# Designing a minibinder for an Enterococcus glyoxalase family protein

The target is a glyoxalase family protein from Enterococcus.

Target sequence: MNHIEIYVANLANTVQFYHWLLVCNLEFELDTHWVNGVTFRQGDCYLVFVEVAKEKQSMGYNRTHIGLNHLAFWATSRLKVDQIHDQLTIMNPTTLLYDQLYPFAGGQNQYAVYFEDPDRIKLEVVAV

Starting binder: QLAIILKPYSEQLKLFKEMLDQMEEEEDNGDEENKEQYKQFKKQYKKMKKQYRKYYRRLKRASQ

Structure prediction before any mutation:
Amino acid sequence: MNHIEIYVANLANTVQFYHWLLVCNLEFELDTHWVNGVTFRQGDCYLVFVEVAKEKQSMGYNRTHIGLNHLAFWATSRLKVDQIHDQLTIMNPTTLLYDQLYPFAGGQNQYAVYFEDPDRIKLEVVAV
Amino acid sequence: QLAIILKPYSEQLKLFKEMLDQMEEEEDNGDEENKEQYKQFKKQYKKMKKQYRKYYRRLKRASQ
């Protein structure tokens, strides 16, 4: 995988959220930033977020429609997954998904936390 | 528990301050898109500072 590009509603919200998730927790770095976009990188893989004009935002994102259902990221350990879950329970508890099944919502062989980003894109952080 | 969120917040405040400083330099030569993004990032930065102070006060009370 070289990169994924995602359109977002509010770049400031996106940068705050993904800096917390990717840079503070998952060993990504902020690569570049320009007027309506940002790139986060881990090695040869990167994510691009671009804010779209307001008139392009009326349809929004819906993970139950045809398209992207979610993105999943490796955590370096089960402890890191627990740390992210703890941080979400303090900062953004309403973004957590399937929390009654934590940490095995993806099955007994998947130690993971599921949550939403600012645009309600579903995310998973998983460890072995 | 509150301590695990203060470090990320302080790092994010530093990032946003740096980004705002860069936007101010570009504002002298910038267009309407730059001005709109500056406003949006400045609004978010102010919100983040309030959240940081809120969590800091909660941590301080819990230690008493």

All structures and binding outcomes here are computed predictions, and none has been measured in an experiment.

## Along the binder's two helices

Problem, round 1. With the starting design as our reference, would Pro8Trp/Tyr55Met improve affinity?

Solution. No, predicted affinity falls sharply. On the binder's first helix, Pro8 rests against target Cys24, whereas tryptophan lies against target Gln87. On the second helix, Met55 keeps the tyrosine's contact with target Met91. Binder Ile4 loses target Asp86 and Gln87. With both swaps made together, we cannot assign the loss to either.

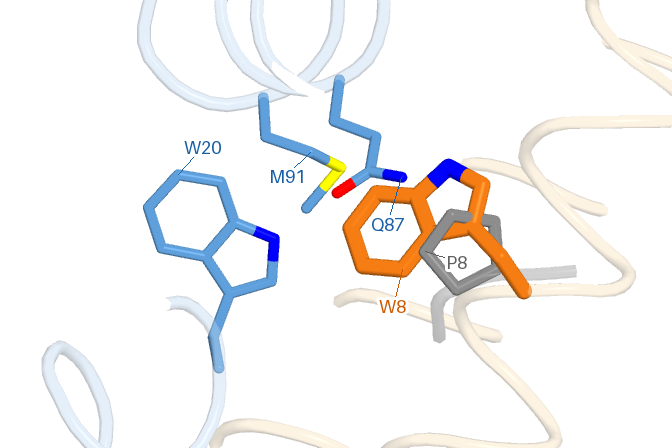
Pro8Trp with target Trp20, Gln87 and Met91, the old binder overlaid on the new pose: old side chain gray, new one orange, target residues blue. These views use one predicted model apiece and draw its polar contacts as dashes; the text follows the consensus of the predictions, so the two can differ.

Problem, round 2. Does Glu33Asn/Phe41Trp weaken binding?

Solution. Yes, modelled binding is weaker. Both positions are on the second helix, where residue 33 only grazes the target before and after. Phe41 nestles against target Leu11, Ala12 and Val15; tryptophan trades Leu11 for His33, and binder Phe16 loses Val15. The larger ring may fit this nonpolar patch poorly, though its effect is not isolated.

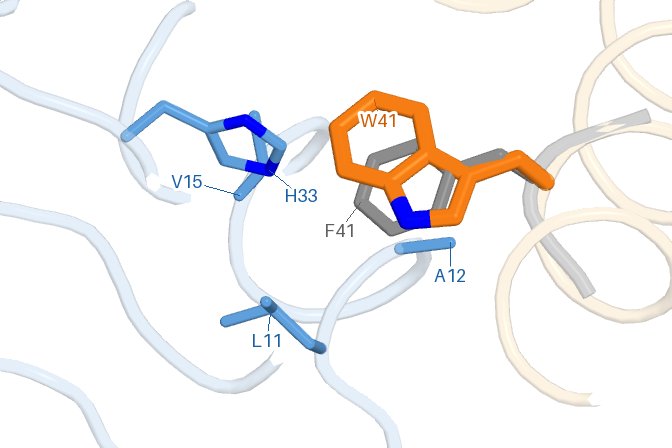
Phe41Trp with target Leu11, Ala12, Val15 and His33.

Problem, round 3. After Gln44Tyr/Tyr55Ile, does binding go down?

Solution. Yes, predicted binding goes far down. Gln44, midway along the second helix, hydrogen-bonds to target Asn13 and Gln16, and tyrosine keeps only the bond to Asn13. Ile55 gives up target Met91 and merely brushes Ile90. Either loss could matter.

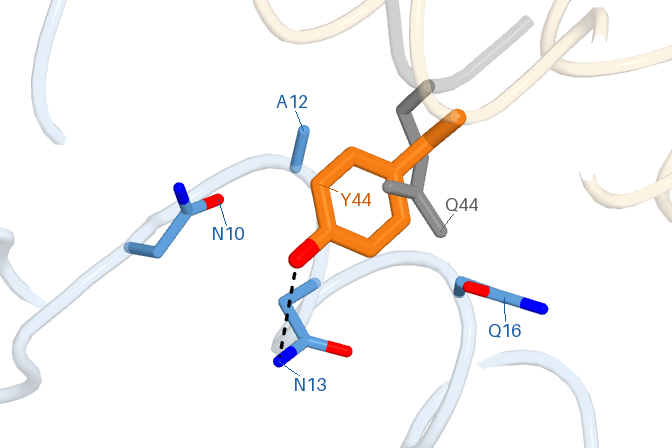
Gln44Tyr with target Asn10, Ala12, Asn13 and Gln16.

Problem, round 4. Would Gln40Glu count as an affinity-maturing swap?

Solution. No, computed affinity stays about flat, and the reference stands. Gln40, on the second helix, hydrogen-bonds to target Asn10 and Glu51. Glutamate keeps the Asn10 bond and loses the other, as expected between negative charges. Binder Gln37 gains a bond to the backbone of target Val35, which may compensate.

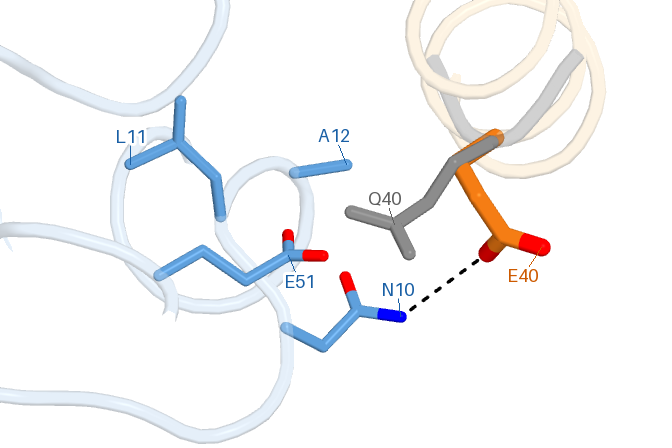
Gln40Glu with target Asn10, Leu11, Ala12 and Glu51.

Problem, round 5. Does Tyr55Gln weaken binding?

Solution. Yes, it is predicted to. The tyrosine lies against target Met91, while glutamine hardly reaches neighbouring Ile90. Binder Ile4 and Ile5 also lose touch with target Gln87. This lone swap suggests that a polar amide covers these greasy target residues less well than a broad ring.

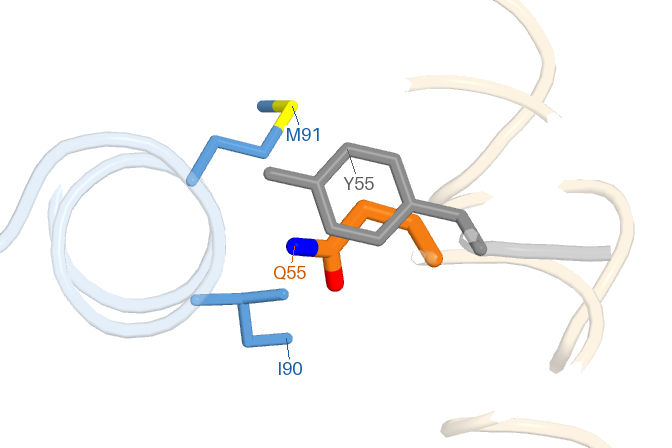
Tyr55Gln with target Ile90 and Met91.

## The nonpolar centre

Problem, round 6. After Phe16Met, does binding drop?

Solution. Yes, predicted binding drops steeply. Phe16, on the first helix, covers target Ala12, Val15 and Gln16. The methionine variant cannot be placed reliably, so we have no new contacts to read. Methionine is nonpolar too, which suggests that the ring's flat, rigid shape matters.

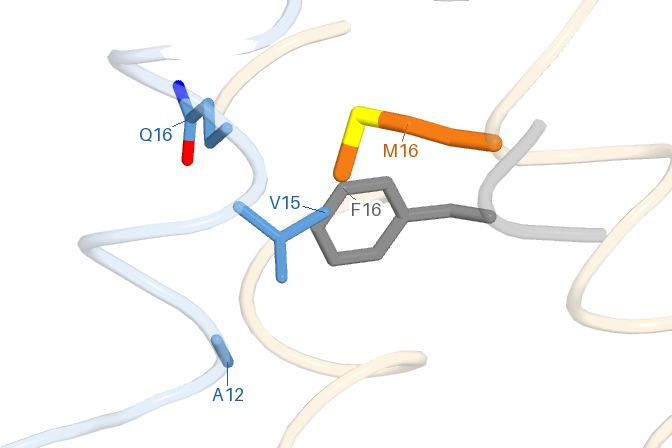
Phe16Met with target Ala12, Val15 and Gln16.

Problem, round 7. Would Phe41Asn mature affinity?

Solution. No, it severely erodes predicted affinity. Phe41 sits against target Leu11, Ala12 and Val15, and with asparagine the binder's placement becomes uncertain. A small amide is probably a poor partner for hydrocarbon side chains, which offer no hydrogen bonds to replace those it makes with water.

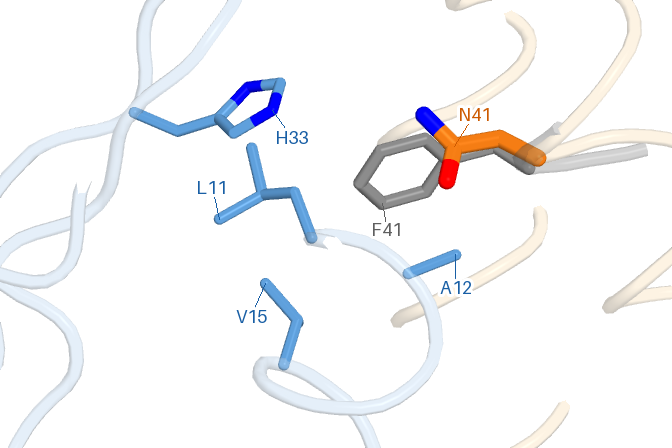
Phe41Asn overlaid on the earlier design's pose, with target Leu11, Ala12, Val15 and His33.

## The two ends of the interface

Problem, round 8. Does Glu11Ile/Tyr55Phe weaken binding?

Solution. Yes, the computed loss is large. On the first helix, Glu11 only skims target His19 and Cys24, while isoleucine settles against Cys24. Phe55 still meets target Met91, but binder Ile5 no longer does. Losing the charge or the tyrosine hydroxyl could be responsible; the contacts do not explain so large a fall.

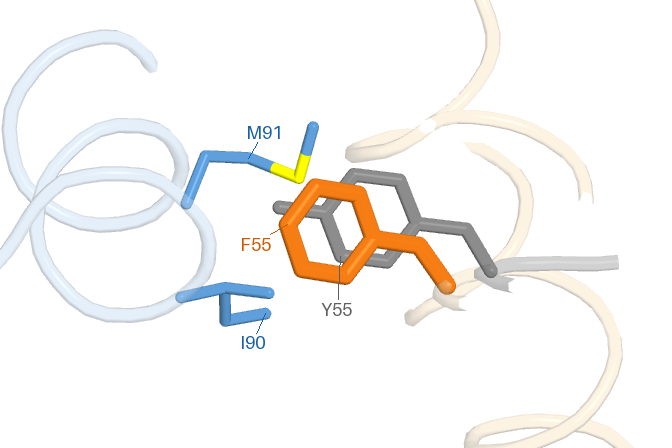
Tyr55Phe with target Ile90 and Met91.

Problem, round 9. After Gln37Lys, does binding go down?

Solution. Yes, modelled binding goes down. Gln37, on the second helix, touches target Val35 and hydrogen-bonds to Glu51. Lysine keeps Val35, bonds to target Asn36 and forms a salt bridge with Glu51. That looks attractive, but at the far end binder Ile4 and Ile5 lose target Gln87. The local gain may come at a cost to the overall fit.

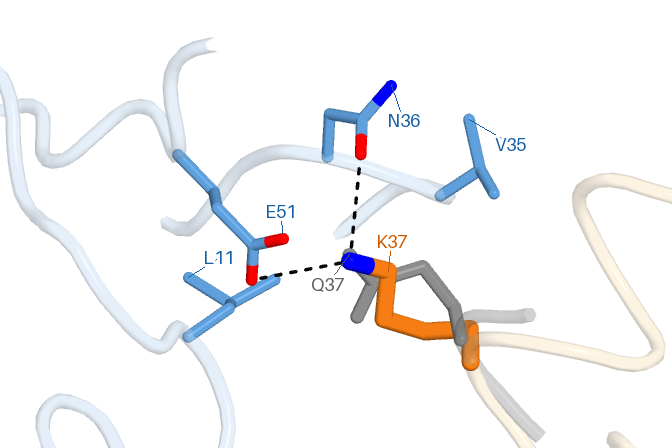
Gln37Lys with target Leu11, Val35, Asn36 and Glu51.

Problem, round 10. Would Pro8Asn/Asn34Tyr be an affinity-maturing change?

Solution. Yes, predicted affinity rises greatly, and both swaps enter the reference. Asn8 keeps proline's contact with target Cys24 and adds a hydrogen bond to Gln87, which proline's side chain cannot make. On the second helix, Asn34 scarcely reaches target Val35, whereas tyrosine lies against it and bonds to its backbone. Binder Gln37 and Gln40 also gain bonds to the target's backbone. Both ends of the interface may be better secured, but neither swap can take the credit alone.

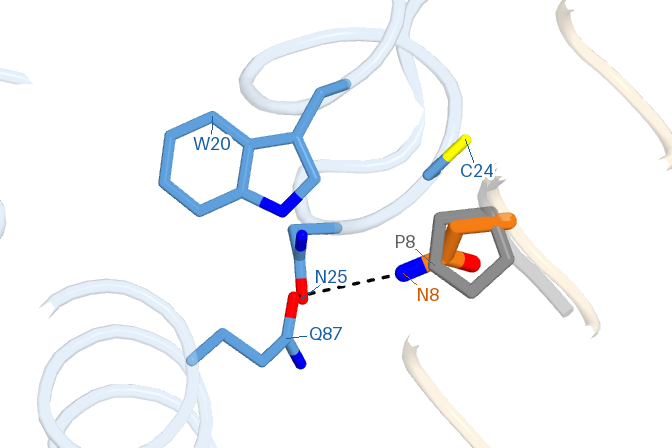
Pro8Asn with target Trp20, Cys24, Asn25 and Gln87.

Problem, round 11. On this new reference, does Gln37Val weaken binding?

Solution. Yes, it is expected to. Valine still touches target Val35 but cannot reproduce glutamine's hydrogen bond to that residue's backbone. Binder Gln40 also lets go of target Ala12. The missing amide is a plausible cause, and valine's branching close to the backbone generally suits a helix less well.

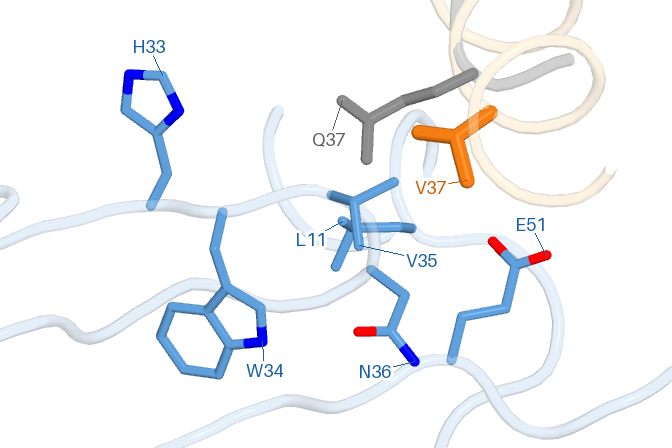
Gln37Val with target Leu11, His33, Trp34, Val35, Asn36 and Glu51.

## The face of the first helix

Problem, round 12. After Phe16His, does binding fall?

Solution. Yes, predicted binding falls. Histidine keeps target Val15 and Gln16 but loses Ala12, and binder Gln40 loses its bonds to the backbone of target Leu11 and Ala12. A flat ring seems to do part of the job, though this one is smaller and more polar than phenylalanine's.

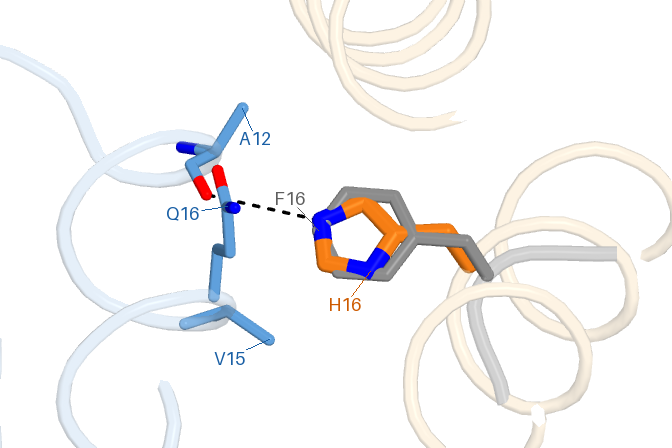
Phe16His with target Ala12, Val15 and Gln16.

Problem, round 13. Would Ile5Asp/Phe16Leu improve affinity?

Solution. No, computed affinity is far lower. In the reference, Ile5 lies against target Gln87, Ile90 and Met91, and Phe16 covers the patch around target Val15. The variant has no dependable placement. Putting a charge beside nonpolar residues and removing a central ring could each do harm, and this round cannot separate them.

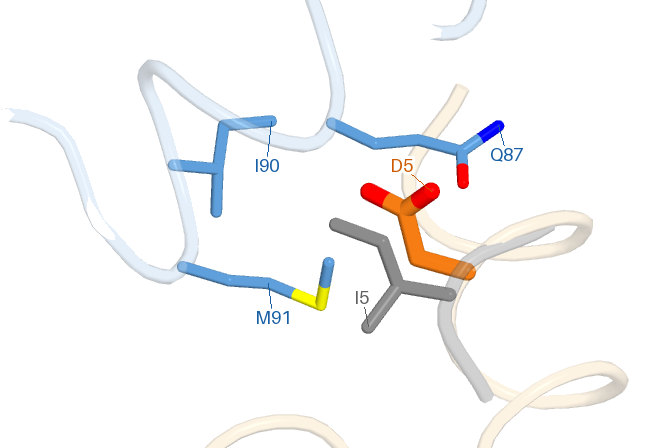
Ile5Asp overlaid on the earlier design's pose, with target Gln87, Ile90 and Met91.

Problem, round 14. Does Phe16Leu alone weaken binding?

Solution. Yes, predicted binding is much weaker. Leucine makes no lasting contact with the target, giving up Ala12, Val15 and Gln16. This swap is enough for a large loss, so the cost of Ile5Asp remains unknown. Together, methionine, histidine and leucine suggest that position 16 needs a side chain both aromatic and nonpolar.

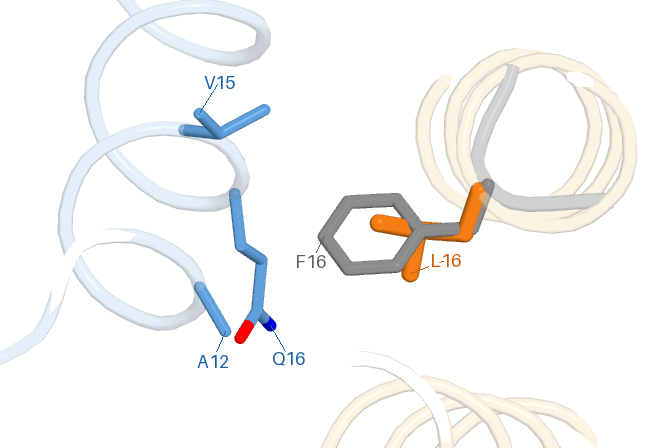
Phe16Leu with target Ala12, Val15 and Gln16.

Problem, round 15. After Gln12Thr, does binding go down?

Solution. No, modelled binding goes up instead, and Thr12 joins the reference. Gln12, a helical turn from binder Phe16, bonds to the backbone of target Gln16 and leans on His19 and Trp20. Threonine rests against Gln16 and His19 and hydrogen-bonds to His19. A short side chain has less freedom to lose on binding, which may help, although bonds made by binder Gln37 and Gln40 change as well.

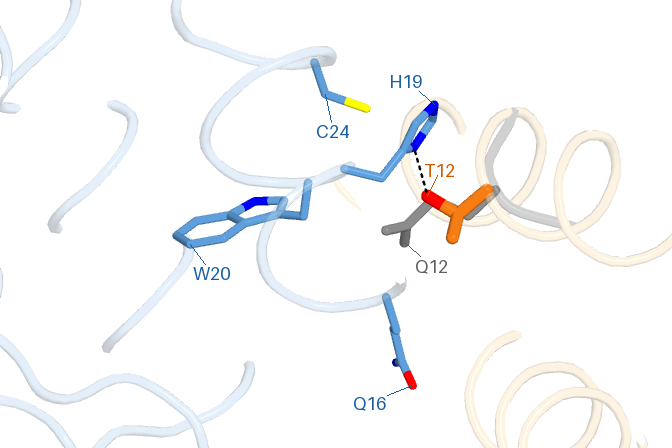
Gln12Thr with target Gln16, His19, Trp20 and Cys24.

## The face of the second helix

Problem, round 16. Would Gln44Ala mature affinity?

Solution. No, predicted affinity is about level, and the swap is not kept. Alanine loses glutamine's hydrogen bonds to target Asn13 and Gln16 and only brushes Ala12 and Gln16. Those bonds apparently add little, perhaps because water serves these amides equally well.

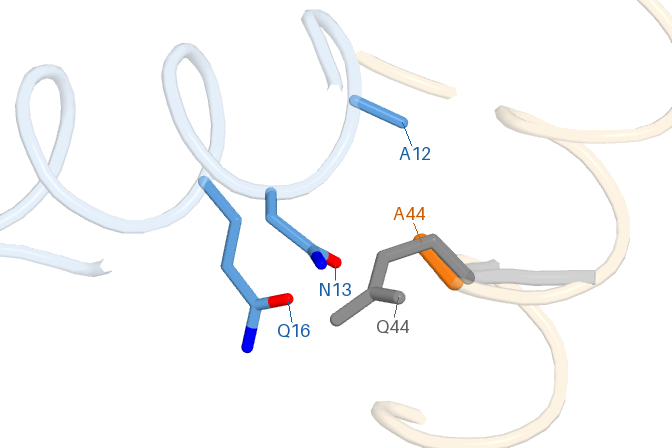
Gln44Ala with target Ala12, Asn13 and Gln16.

Problem, round 17. Does Phe41His weaken binding?

Solution. Yes, the predicted loss is large. Histidine leaves target Leu11, Ala12 and Val15 and hydrogen-bonds to Glu51, and the binder shifts on the target. Binder Asn8 loses its bond to target Gln87, and Thr12 its bond to target His19. As with asparagine, a polar side chain seems unable to hold this patch.

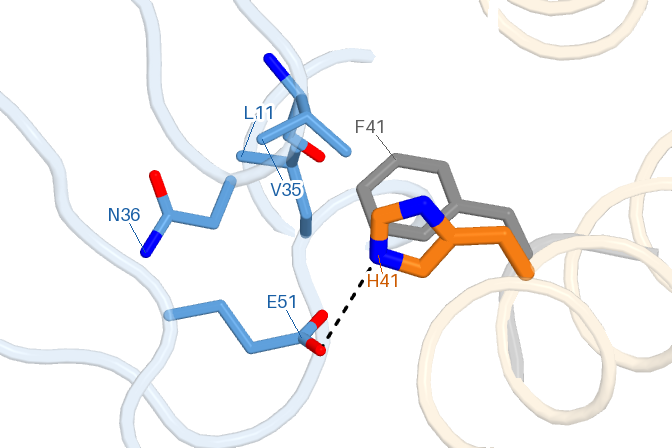
Phe41His with target Leu11, Val35, Asn36 and Glu51, the old binder overlaid on the new pose.

Problem, round 18. After Gln37Lys/Met48Leu, does binding drop?

Solution. No, computed binding stays about level, and the reference is unchanged. Lysine keeps target Val35 and Asn36 and makes a salt bridge with Glu51, but loses the bond to Val35's backbone. Leu48 touches target Gln16 as methionine does. Lysine alone was unfavorable in round 9; we cannot tell whether Leu48 or the changed reference makes the difference.

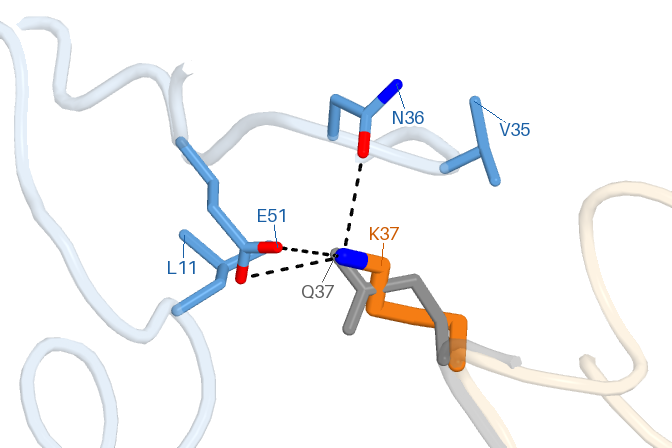
Gln37Lys with target Leu11, Val35, Asn36 and Glu51.

## The whole interface

The best design carries Pro8Asn/Gln12Thr/Asn34Tyr. It is predicted to bind far better than the starting design, and its interface is modelled with confidence.

Final binder: QLAIILKNYSETLKLFKEMLDQMEEEEDNGDEEYKEQYKQFKKQYKKMKKQYRKYYRRLKRASQ

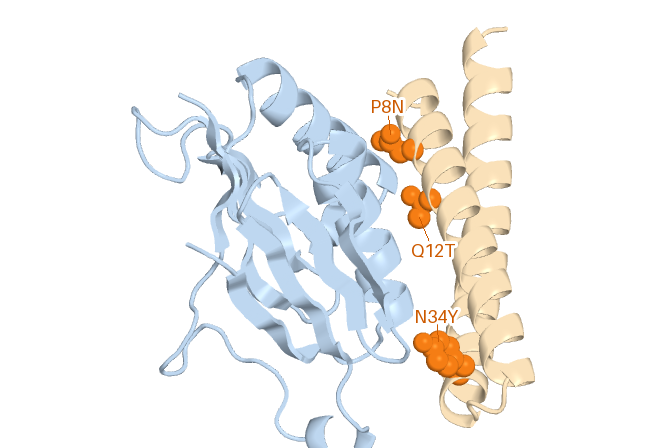
The final complex, with the target pale blue, the binder pale orange and the side chains that differ from the start as orange spheres.

What, then, does this target want? At the centre, the predictions favor phenylalanine at binder positions 16 and 41, together covering target Leu11, Ala12, Val15 and Gln16. Every replacement tried there fares worse, whether aliphatic, polar or larger, although tryptophan appears only alongside another swap.

Around that centre, they favor side chains that combine close contact with a hydrogen bond: threonine at binder position 12 for target His19 and, as a pair, asparagine at 8 for target Gln87 and tyrosine at 34 for the backbone of target Val35. Glutamine at 37 is preferred to valine, and lysine brings no net gain despite its salt bridge. Over target Ile90 and Met91, the favored design keeps Ile5 and Tyr55, with clearer evidence for the tyrosine.

Binder positions 40 and 44 look more tolerant, accepting glutamate and alanine respectively, and 48 may accept leucine. The predictions argue against giving up Tyr55, against trusting an added salt bridge without checking the rest of the interface, and above all against replacing either central phenylalanine.